# Substitutions in a nanobody designed against an AlpA-family regulator

The target was an AlpA-family transcriptional regulator from Desulfuromonadales, possibly a single domain of it. All structures and binding outcomes here were predicted by computation, and none was measured.

Target sequence: MKTQTRDNKNTETPATAEPFVSVKIAAEFLGIPENTCYKLALSRKVPSYKAGKLRRFKLSELAAWMESNRVAAGE

Starting nanobody (119 residues): QVQLQESGGGLVQSGGSLRLSCAASRNTIKIYTMGWYRQAPGNQRELVASINIVGQTRYVDSVKGRFTISRDIAENTVYLQMNSLNPEDTAVYYCKGFSLERGEVVAYWGKGTQVTVSS

Modelled complex:
């Protein structure tokens, strides 16, 4: 079982508390320009969340998205 | 627990070339995006180049056409070929990588390697 650094004893749900990150951090993780990341989010090609005028992301979802878009070598 | 180790920095004359390398201490974890950042005295650390797990690259405008990033995914190693160096490239160069560990994204930084370009 995974624990968080700020946990009290016996806390077991850290994955459901994953923080939202900005487009700047999301783009850095994906290795693409910020405006490209924003355009992908607007066209709903990457997972994102709206918070008013802001776009927010969860890095674990972006990792899964990258894995699902992988083109296997030798196809 | 993962450490990134840079090498290849040093002193070079203007117009010269250097090749930086950065290797993860373990090859068994997946590192998604790896990149190079630099920090000159009095400045904030800035992205120089990055490469993601599918091979897409980014460069800051001031190094486009002069620097080339590449990686060896199996070895969790990233390289930065730096050509046509000028004194404005003088900085400490840091390697950074992202991994996903037990549902969390973890960022790792190297200790940095000094690059000094003399005029």
């Amino acid at each position: 079982m995974k624990t968080q650094t700020r946990d009290n004893k016996n806390t077991e749900t850290p994955a459901t508390a994953e923080p939202f990150v900005s487009v700047k951090i999301a783009a850095e993780f994906l290795g693409i320009p910020e405006n490209t990341c924003y355009k992908l989010a607007l066209s709903r090609k990457v997972p994102s969340y709206k918070a008013g005028k802001l776009r927010r992301f969860k890095l674990s979802e972006l990792a899964a998205w990258m894995e699902s878009n992988r083109v296997a070598a030798g196809e | 627990q993962v450490q990134l180790q840079e090498s290849g920095g040093g002193l070079v004359q203007s117009g010269g070339s250097l090749r930086l390398s950065c290797a993860a201490s373990r090859n068994t974890i997946k590192i998604y995006t790896m990149g190079w950042y630099r920090q000159a005295p009095g400045n904030q650390r800035e992205l120089v180049a990055s490469i993601n797990i599918v091979g897409q690259t980014r460069y800051v405008d001031s190094v486009k056409g002069r620097f080339t990033i590449s990686r060896d995914i199996a070895e969790n190693t990233v390289y930065l070929q730096m050509n046509s160096l000028n004194p404005e490239d003088t900085a400490v160069y840091y390697c950074k990588g992202f991994s996903l560990e037990r549902g969390e994204v973890v960022a790792y930084w190297g200790k940095g390697t000094q690059v000094t370009v003399s005029s």

Residues are numbered sequentially along each chain, without an antibody numbering scheme.

The starting design sat across two stretches of the target: the helix end and loop from Glu28 to Pro33, and the helix from Leu59 to Glu67. In CDR1, Lys30 formed a salt bridge with target Glu67, Tyr32 lay against target Phe29, Ala63 and Glu67, and Thr33 hydrogen-bonded to the Phe29 backbone. In CDR2, Asn52 hydrogen-bonded to the backbone of target Leu30, Asn52 and Ile53 touched target Met66, and Arg58 rested on the loop. CDR3 residues Phe98 and Val105 covered target Phe29, while CDR3 Lys96 and framework Tyr37 engaged target Glu28.

## 1. K30L and T33S

With K30L and T33S together in CDR1, predicted affinity fell, and the starting design remained the running best. The mutant could not be placed on the target with confidence. Leucine cannot reproduce the salt bridge from binder Lys30 to target Glu67, and serine keeps the hydroxyl of binder Thr33 but lacks its methyl group. Either change could have been responsible.

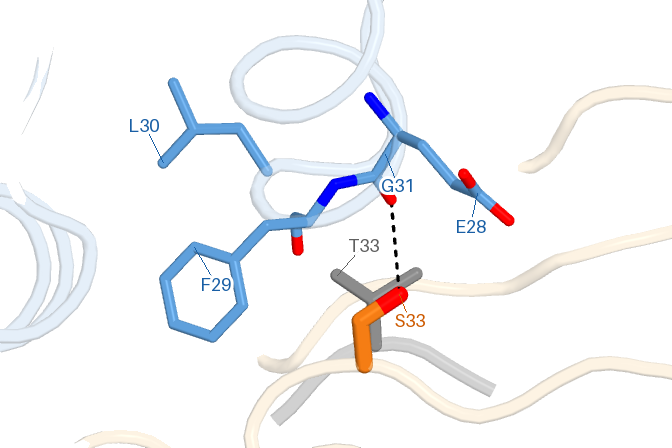
T33S beside target Glu28, Phe29, Leu30 and Gly31, with the old side chain gray, the new one orange and target residues blue. Each close-up shows one of several predicted models, with close polar atoms joined by dashes; a bond that most other predictions lack is treated as absent in the text.

## 2. R58N

R58N in CDR2 raised predicted affinity and became the running best. Arginine had stretched along target Gly31, Ile32 and Pro33. Asparagine kept the Ile32 and Pro33 contacts, and binder Lys30 now also packed against target Glu67. This uncharged piece of loop offered arginine no salt bridge, so a compact neutral residue may have suited it better.

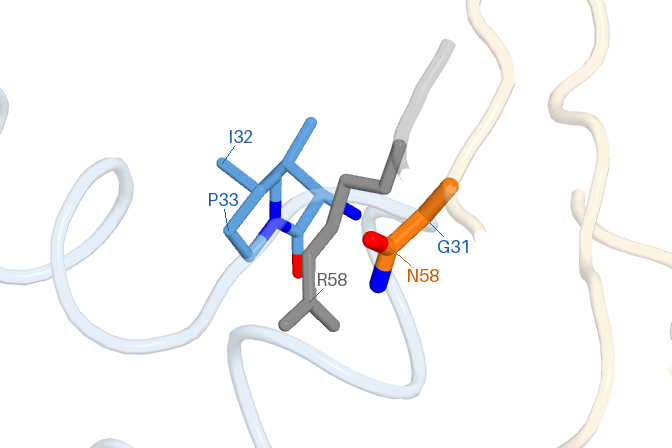
R58N with target Gly31, Ile32 and Pro33.

## 3. Y32M

The CDR1 mutant Y32M was less likely to bind, by the model, and was set aside. Binder Tyr32 had spanned target Phe29, Ala63, Met66 and Glu67, with a hydrogen bond to Glu67. Methionine yielded no reliable pose. A flexible chain probably made a poor replacement for a flat ring bridging both stretches of the site.

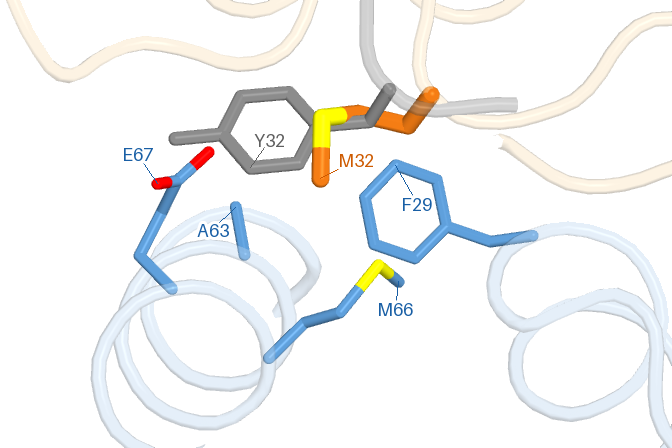
Y32M with target Phe29, Ala63, Met66 and Glu67.

## 4. I53V

Predicted affinity fell with I53V in CDR2, so the running best stood. Isoleucine had reached target Arg70 in that design, whereas valine lay against target Met66. Binder Lys30 also lost its packing on target Glu67. Valine is one carbon smaller, and the lost reach may have loosened this edge of the interface.

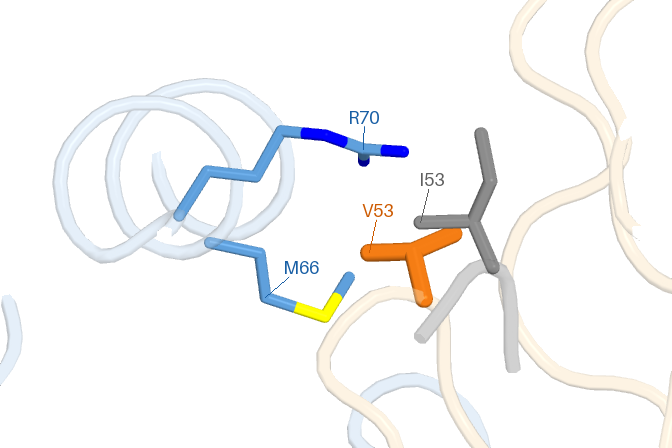
I53V with target Met66 and Arg70.

## 5. Q56M and A107R

Q56M in CDR2 and A107R in CDR3 together raised predicted affinity sharply, and both were carried forward. Binder Gln56 had only grazed target Gly31 and Ile32, but methionine settled against Ile32 and Trp65, a hydrophobic patch suited to its nonpolar chain. Binder Ala107 had made no lasting contact, while arginine brushed target Ile25 and Glu28, bringing positive charge near an acid.

Elsewhere, binder Thr33 gained packing on target Leu30, binder Val54 met target Met66, and binder Ser50 hydrogen-bonded to the backbone of target Gly31. The hydrogen bonds from binder Tyr32 to target Glu67 and from binder Tyr37 to target Glu28 disappeared. Neither substitution was tested alone, so the gain belonged to the pair.

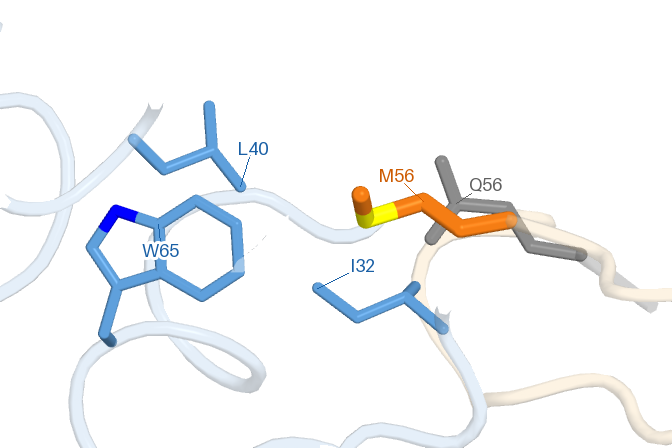
Q56M with target Ile32, Leu40 and Trp65.

## 6. N52F

N52F in CDR2 made binding much less likely, by the model, and was dropped. Asparagine had hydrogen-bonded to the backbone of target Leu30 while touching target Met66. With phenylalanine, no dependable pose emerged. The ring cannot make that hydrogen bond and was probably too bulky for the space.

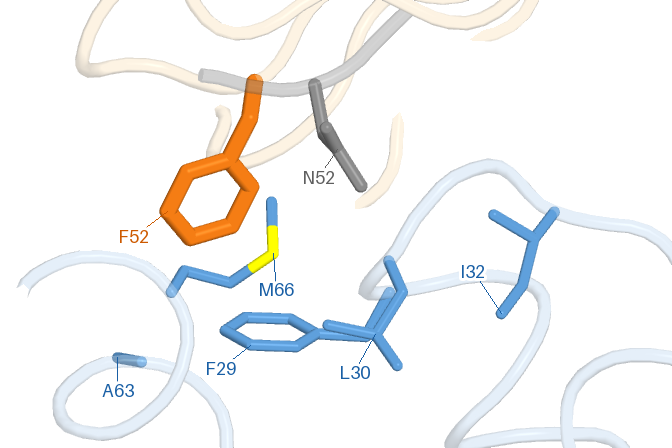
N52F with target Phe29, Leu30, Ile32, Ala63 and Met66.

## 7. T33Y

Predicted affinity dropped steeply for T33Y in CDR1, leaving the running best unchanged. Threonine had hydrogen-bonded to the backbone of target Phe29 and nestled against target Leu30. The mutant's placement was uncertain. Tyrosine also has a hydroxyl, but at the far end of a large ring, which likely prevented the same close approach.

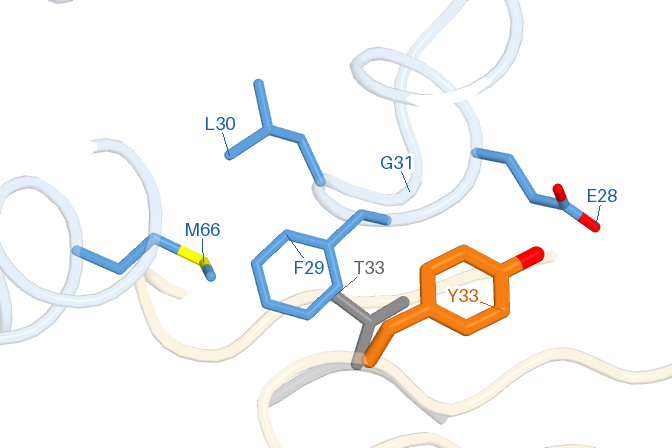
T33Y, laid onto the earlier design's pose, with target Glu28, Phe29, Leu30, Gly31 and Met66.

## 8. T33R

T33R, at the same CDR1 position, lowered predicted affinity greatly and was not kept. Arginine hydrogen-bonded to the backbone of target Glu28 and lay on Gly31, replacing threonine's contacts with Phe29 and Leu30. Binder Asn58 also lost touch with target Ile32. The new hydrogen bond did not compensate, suggesting that the position needed a short side chain.

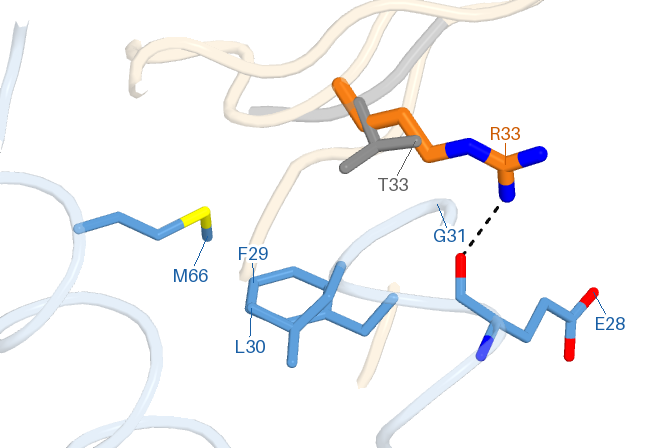
T33R with target Glu28, Phe29, Leu30, Gly31 and Met66.

## 9. L100K

By the model, the CDR3 mutant L100K was far less likely to bind, and it was discarded. Leucine had rested on target Leu59 and Ser60, whereas lysine only skimmed Ser60 and Ala63, and the pose shifted. Binder Tyr32 regained its hydrogen bond to target Glu67, but binder Thr33, Ser50 and Ile53 lost contacts with target Leu30, Gly31 and Glu67, respectively. Losing the nonpolar contact with Leu59 may have unsettled the wider interface.

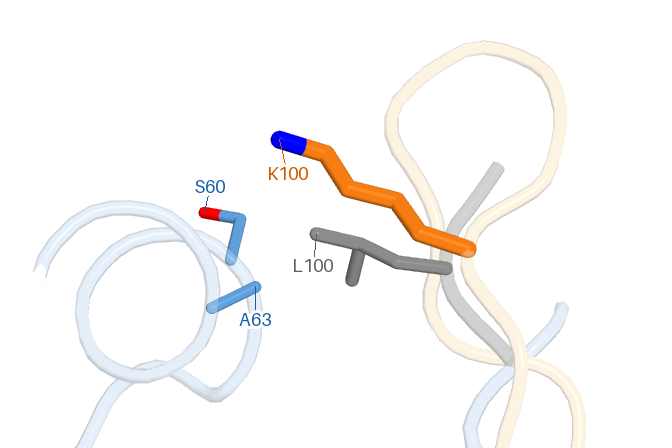
L100K with target Ser60 and Ala63, the old binder laid onto the new pose.

## 10. F98V

Predicted affinity rose with F98V in CDR3, which became the running best. Phenylalanine had pressed on target Glu28 and Phe29, and valine kept only Phe29. Binder Thr33 gained packing on target Gly31, and binder Lys30 no longer sat close to the like charge of target Arg70. The smaller hydrophobic residue may have let the nanobody seat more comfortably.

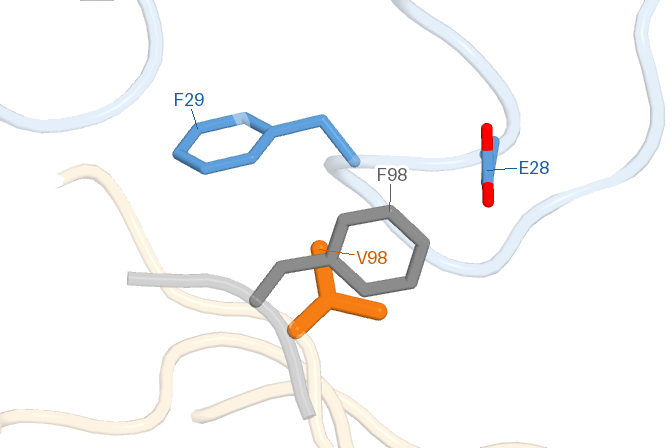
F98V with target Glu28 and Phe29.

## 11. Y32F and T33I

Combining Y32F and T33I in CDR1 caused a large fall in predicted affinity, and neither was retained. No trustworthy pose was found. Phenylalanine preserved the ring that had covered target Phe29, Ala63, Met66 and Glu67. Isoleucine removed the hydroxyl of binder Thr33, a residue by then hydrogen-bonded to the backbones of target Phe29 and Leu30. That loss was a plausible cause, although the two effects could not be separated.

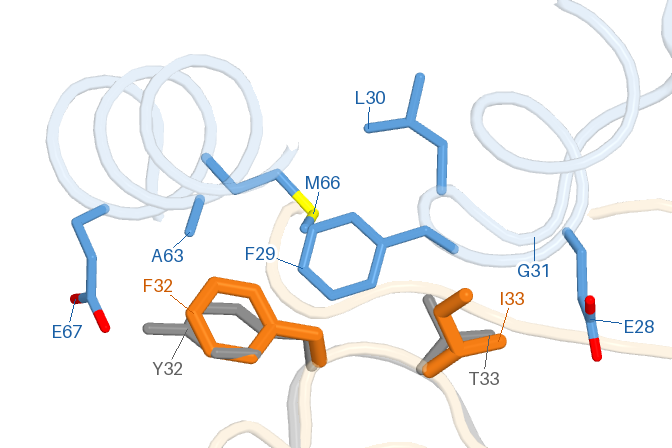
Y32F and T33I, laid onto the earlier design's pose, with target Glu28, Phe29, Leu30, Gly31, Ala63, Met66 and Glu67.

## 12. V54L and T57I

V54L and T57I in CDR2 left predicted affinity about level, and the running best stayed. Leucine kept valine's contacts with target Trp65, Met66 and Asn69 and extended to Arg70. At binder position 57, isoleucine only grazed target Gly31, as threonine had, so its greater hydrophobicity probably found little to cover.

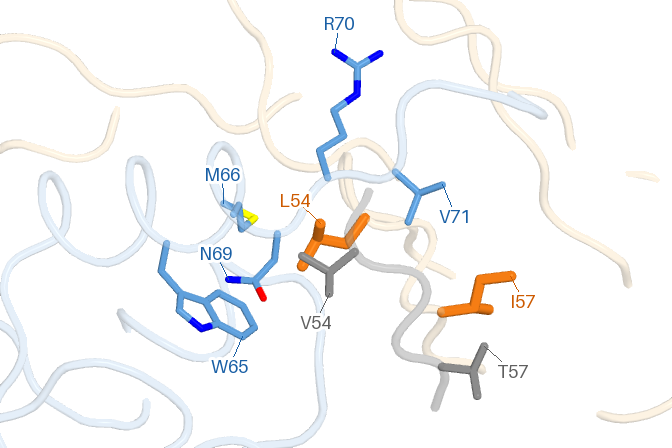
V54L and T57I with target Trp65, Met66, Asn69, Arg70 and Val71.

## 13. Y32E and N52P

The mutant with Y32E in CDR1 and N52P in CDR2 was much less likely to bind, by the model, and was rejected. Its pose was unresolved. Glutamate replaced binder Tyr32's ring with a negative charge where target Glu67 had been a neighbor. Proline could not supply binder Asn52's hydrogen bond to the target Leu30 backbone and may have distorted the loop. Either could account for the fall.

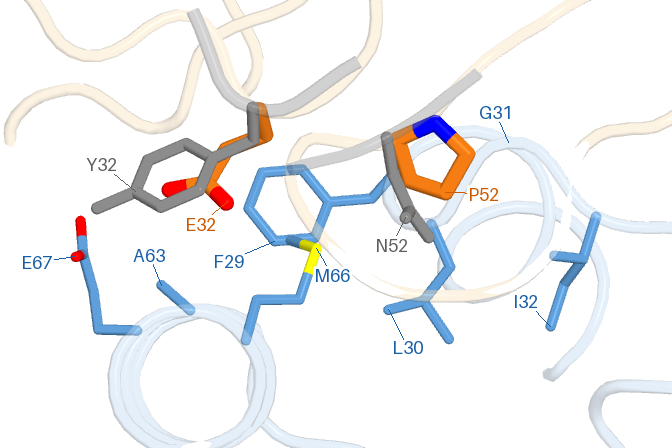
Y32E and N52P, laid onto the earlier design's pose, with target Phe29, Leu30, Gly31, Ile32, Ala63, Met66 and Glu67.

## 14. V54L

On its own, V54L in CDR2 made little difference to predicted affinity and was not adopted. Leucine again added target Arg70 to valine's contacts. Binder Asn52 gained packing on target Leu30, while binder Ile53 lost it on target Glu67. The position appeared to accept either aliphatic side chain.

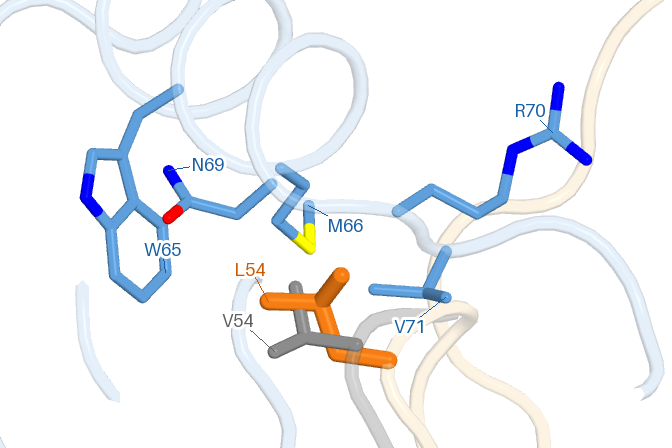
V54L with target Trp65, Met66, Asn69, Arg70 and Val71.

## 15. K30P

Predicted affinity held roughly steady with K30P in CDR1, and the running best kept its lysine. Binder Lys30 had packed and formed a salt bridge with target Glu67, which proline hardly reached. The contacts did not explain this tolerance, but the salt bridge seemed dispensable in this design.

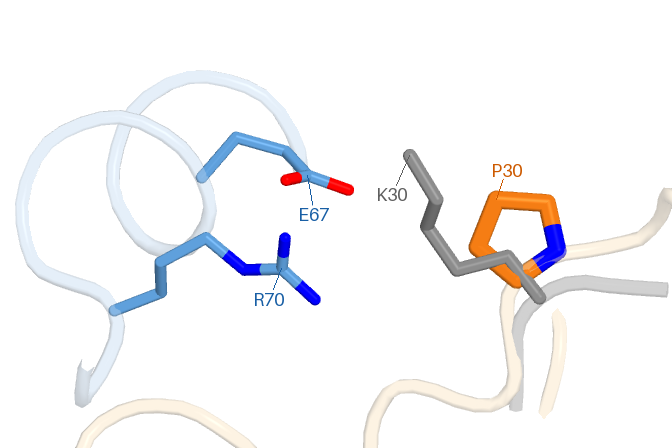
K30P with target Glu67 and Arg70.

## 16. L100R

The CDR3 mutant L100R was about as likely to bind as the running best, by the model, and did not replace it. Arginine retained leucine's contacts with target Phe29 and Leu59 and added Ser60 and Ala63. Binder Val105 gained target Ile25, while binder Tyr32 and Asn58 lost packing on target Glu67 and Ile32, respectively. Keeping Leu59 covered may have distinguished arginine from lysine, though lysine had been tested before F98V.

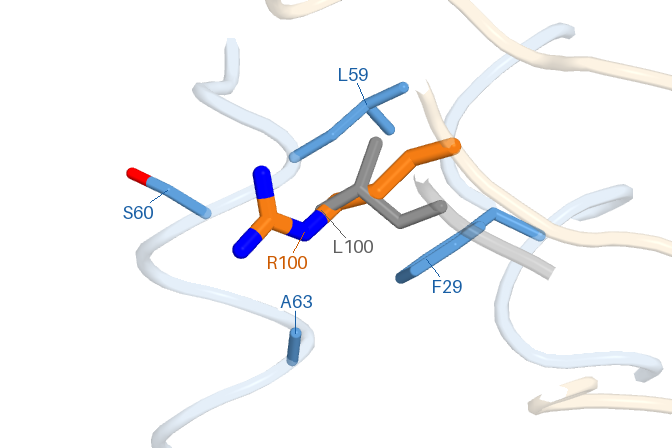
L100R with target Phe29, Leu59, Ser60 and Ala63.

## 17. N58Y

N58Y in CDR2 left predicted affinity essentially unchanged and was not carried forward. Asparagine had touched target Ile32 and Pro33, and tyrosine touched only Pro33. Aromatic rings often pack well on proline, which may have offset the lost contact.

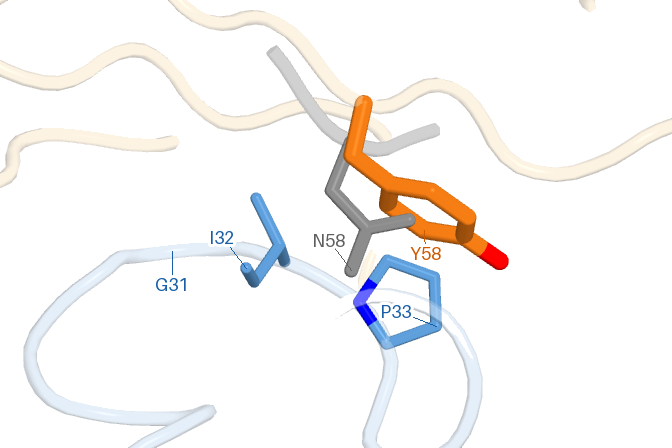
N58Y with target Gly31, Ile32 and Pro33.

## The final design and what the target wants

The best design overall was mutant 10, carrying Q56M, R58N, F98V and A107R. Its predicted affinity was far above that of the start, and its interface was modelled with confidence.

Final nanobody: QVQLQESGGGLVQSGGSLRLSCAASRNTIKIYTMGWYRQAPGNQRELVASINIVGMTNYVDSVKGRFTISRDIAENTVYLQMNSLNPEDTAVYYCKGVSLERGEVVRYWGKGTQVTVSS

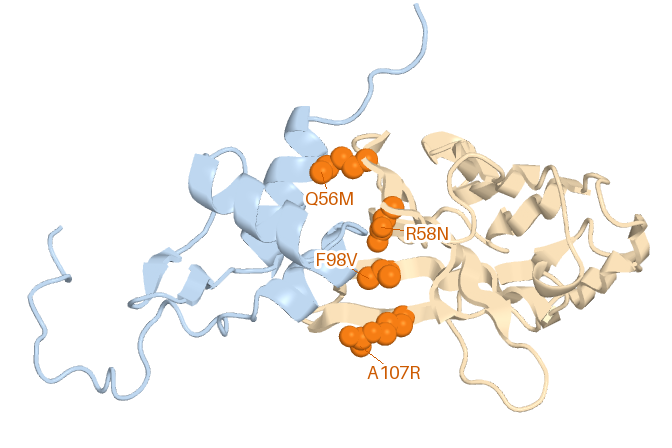
The whole final complex, with the target pale blue, the binder pale orange and side chains that differ from the start as orange spheres.

The predictions favored short polar side chains against the target's backbone from Phe29 to Gly31, where binder Thr33, Ser50 and Asn52 made hydrogen bonds. Around them, they favored nonpolar cover: the ring of binder Tyr32 over target Phe29, Ala63 and Met66, isoleucine at binder position 53, and valine or leucine at 54 against target Trp65 and Met66. In CDR3, a small hydrophobic residue at 98 suited target Phe29, and leucine or arginine at 100 covered target Leu59. Uncharged asparagine or tyrosine served at binder position 58.

Binder Met56 on target Ile32 and Trp65 was favored jointly with binder Arg107, which in the final design joined Lys96 in salt bridges to target Glu28. The salt bridge to target Glu67 appeared optional.

The predictions argued against bulky residues at binder positions 33 and 52, methionine at 32, valine at 53 and lysine at 100, and gave no reward for extra bulk at 54 or 57.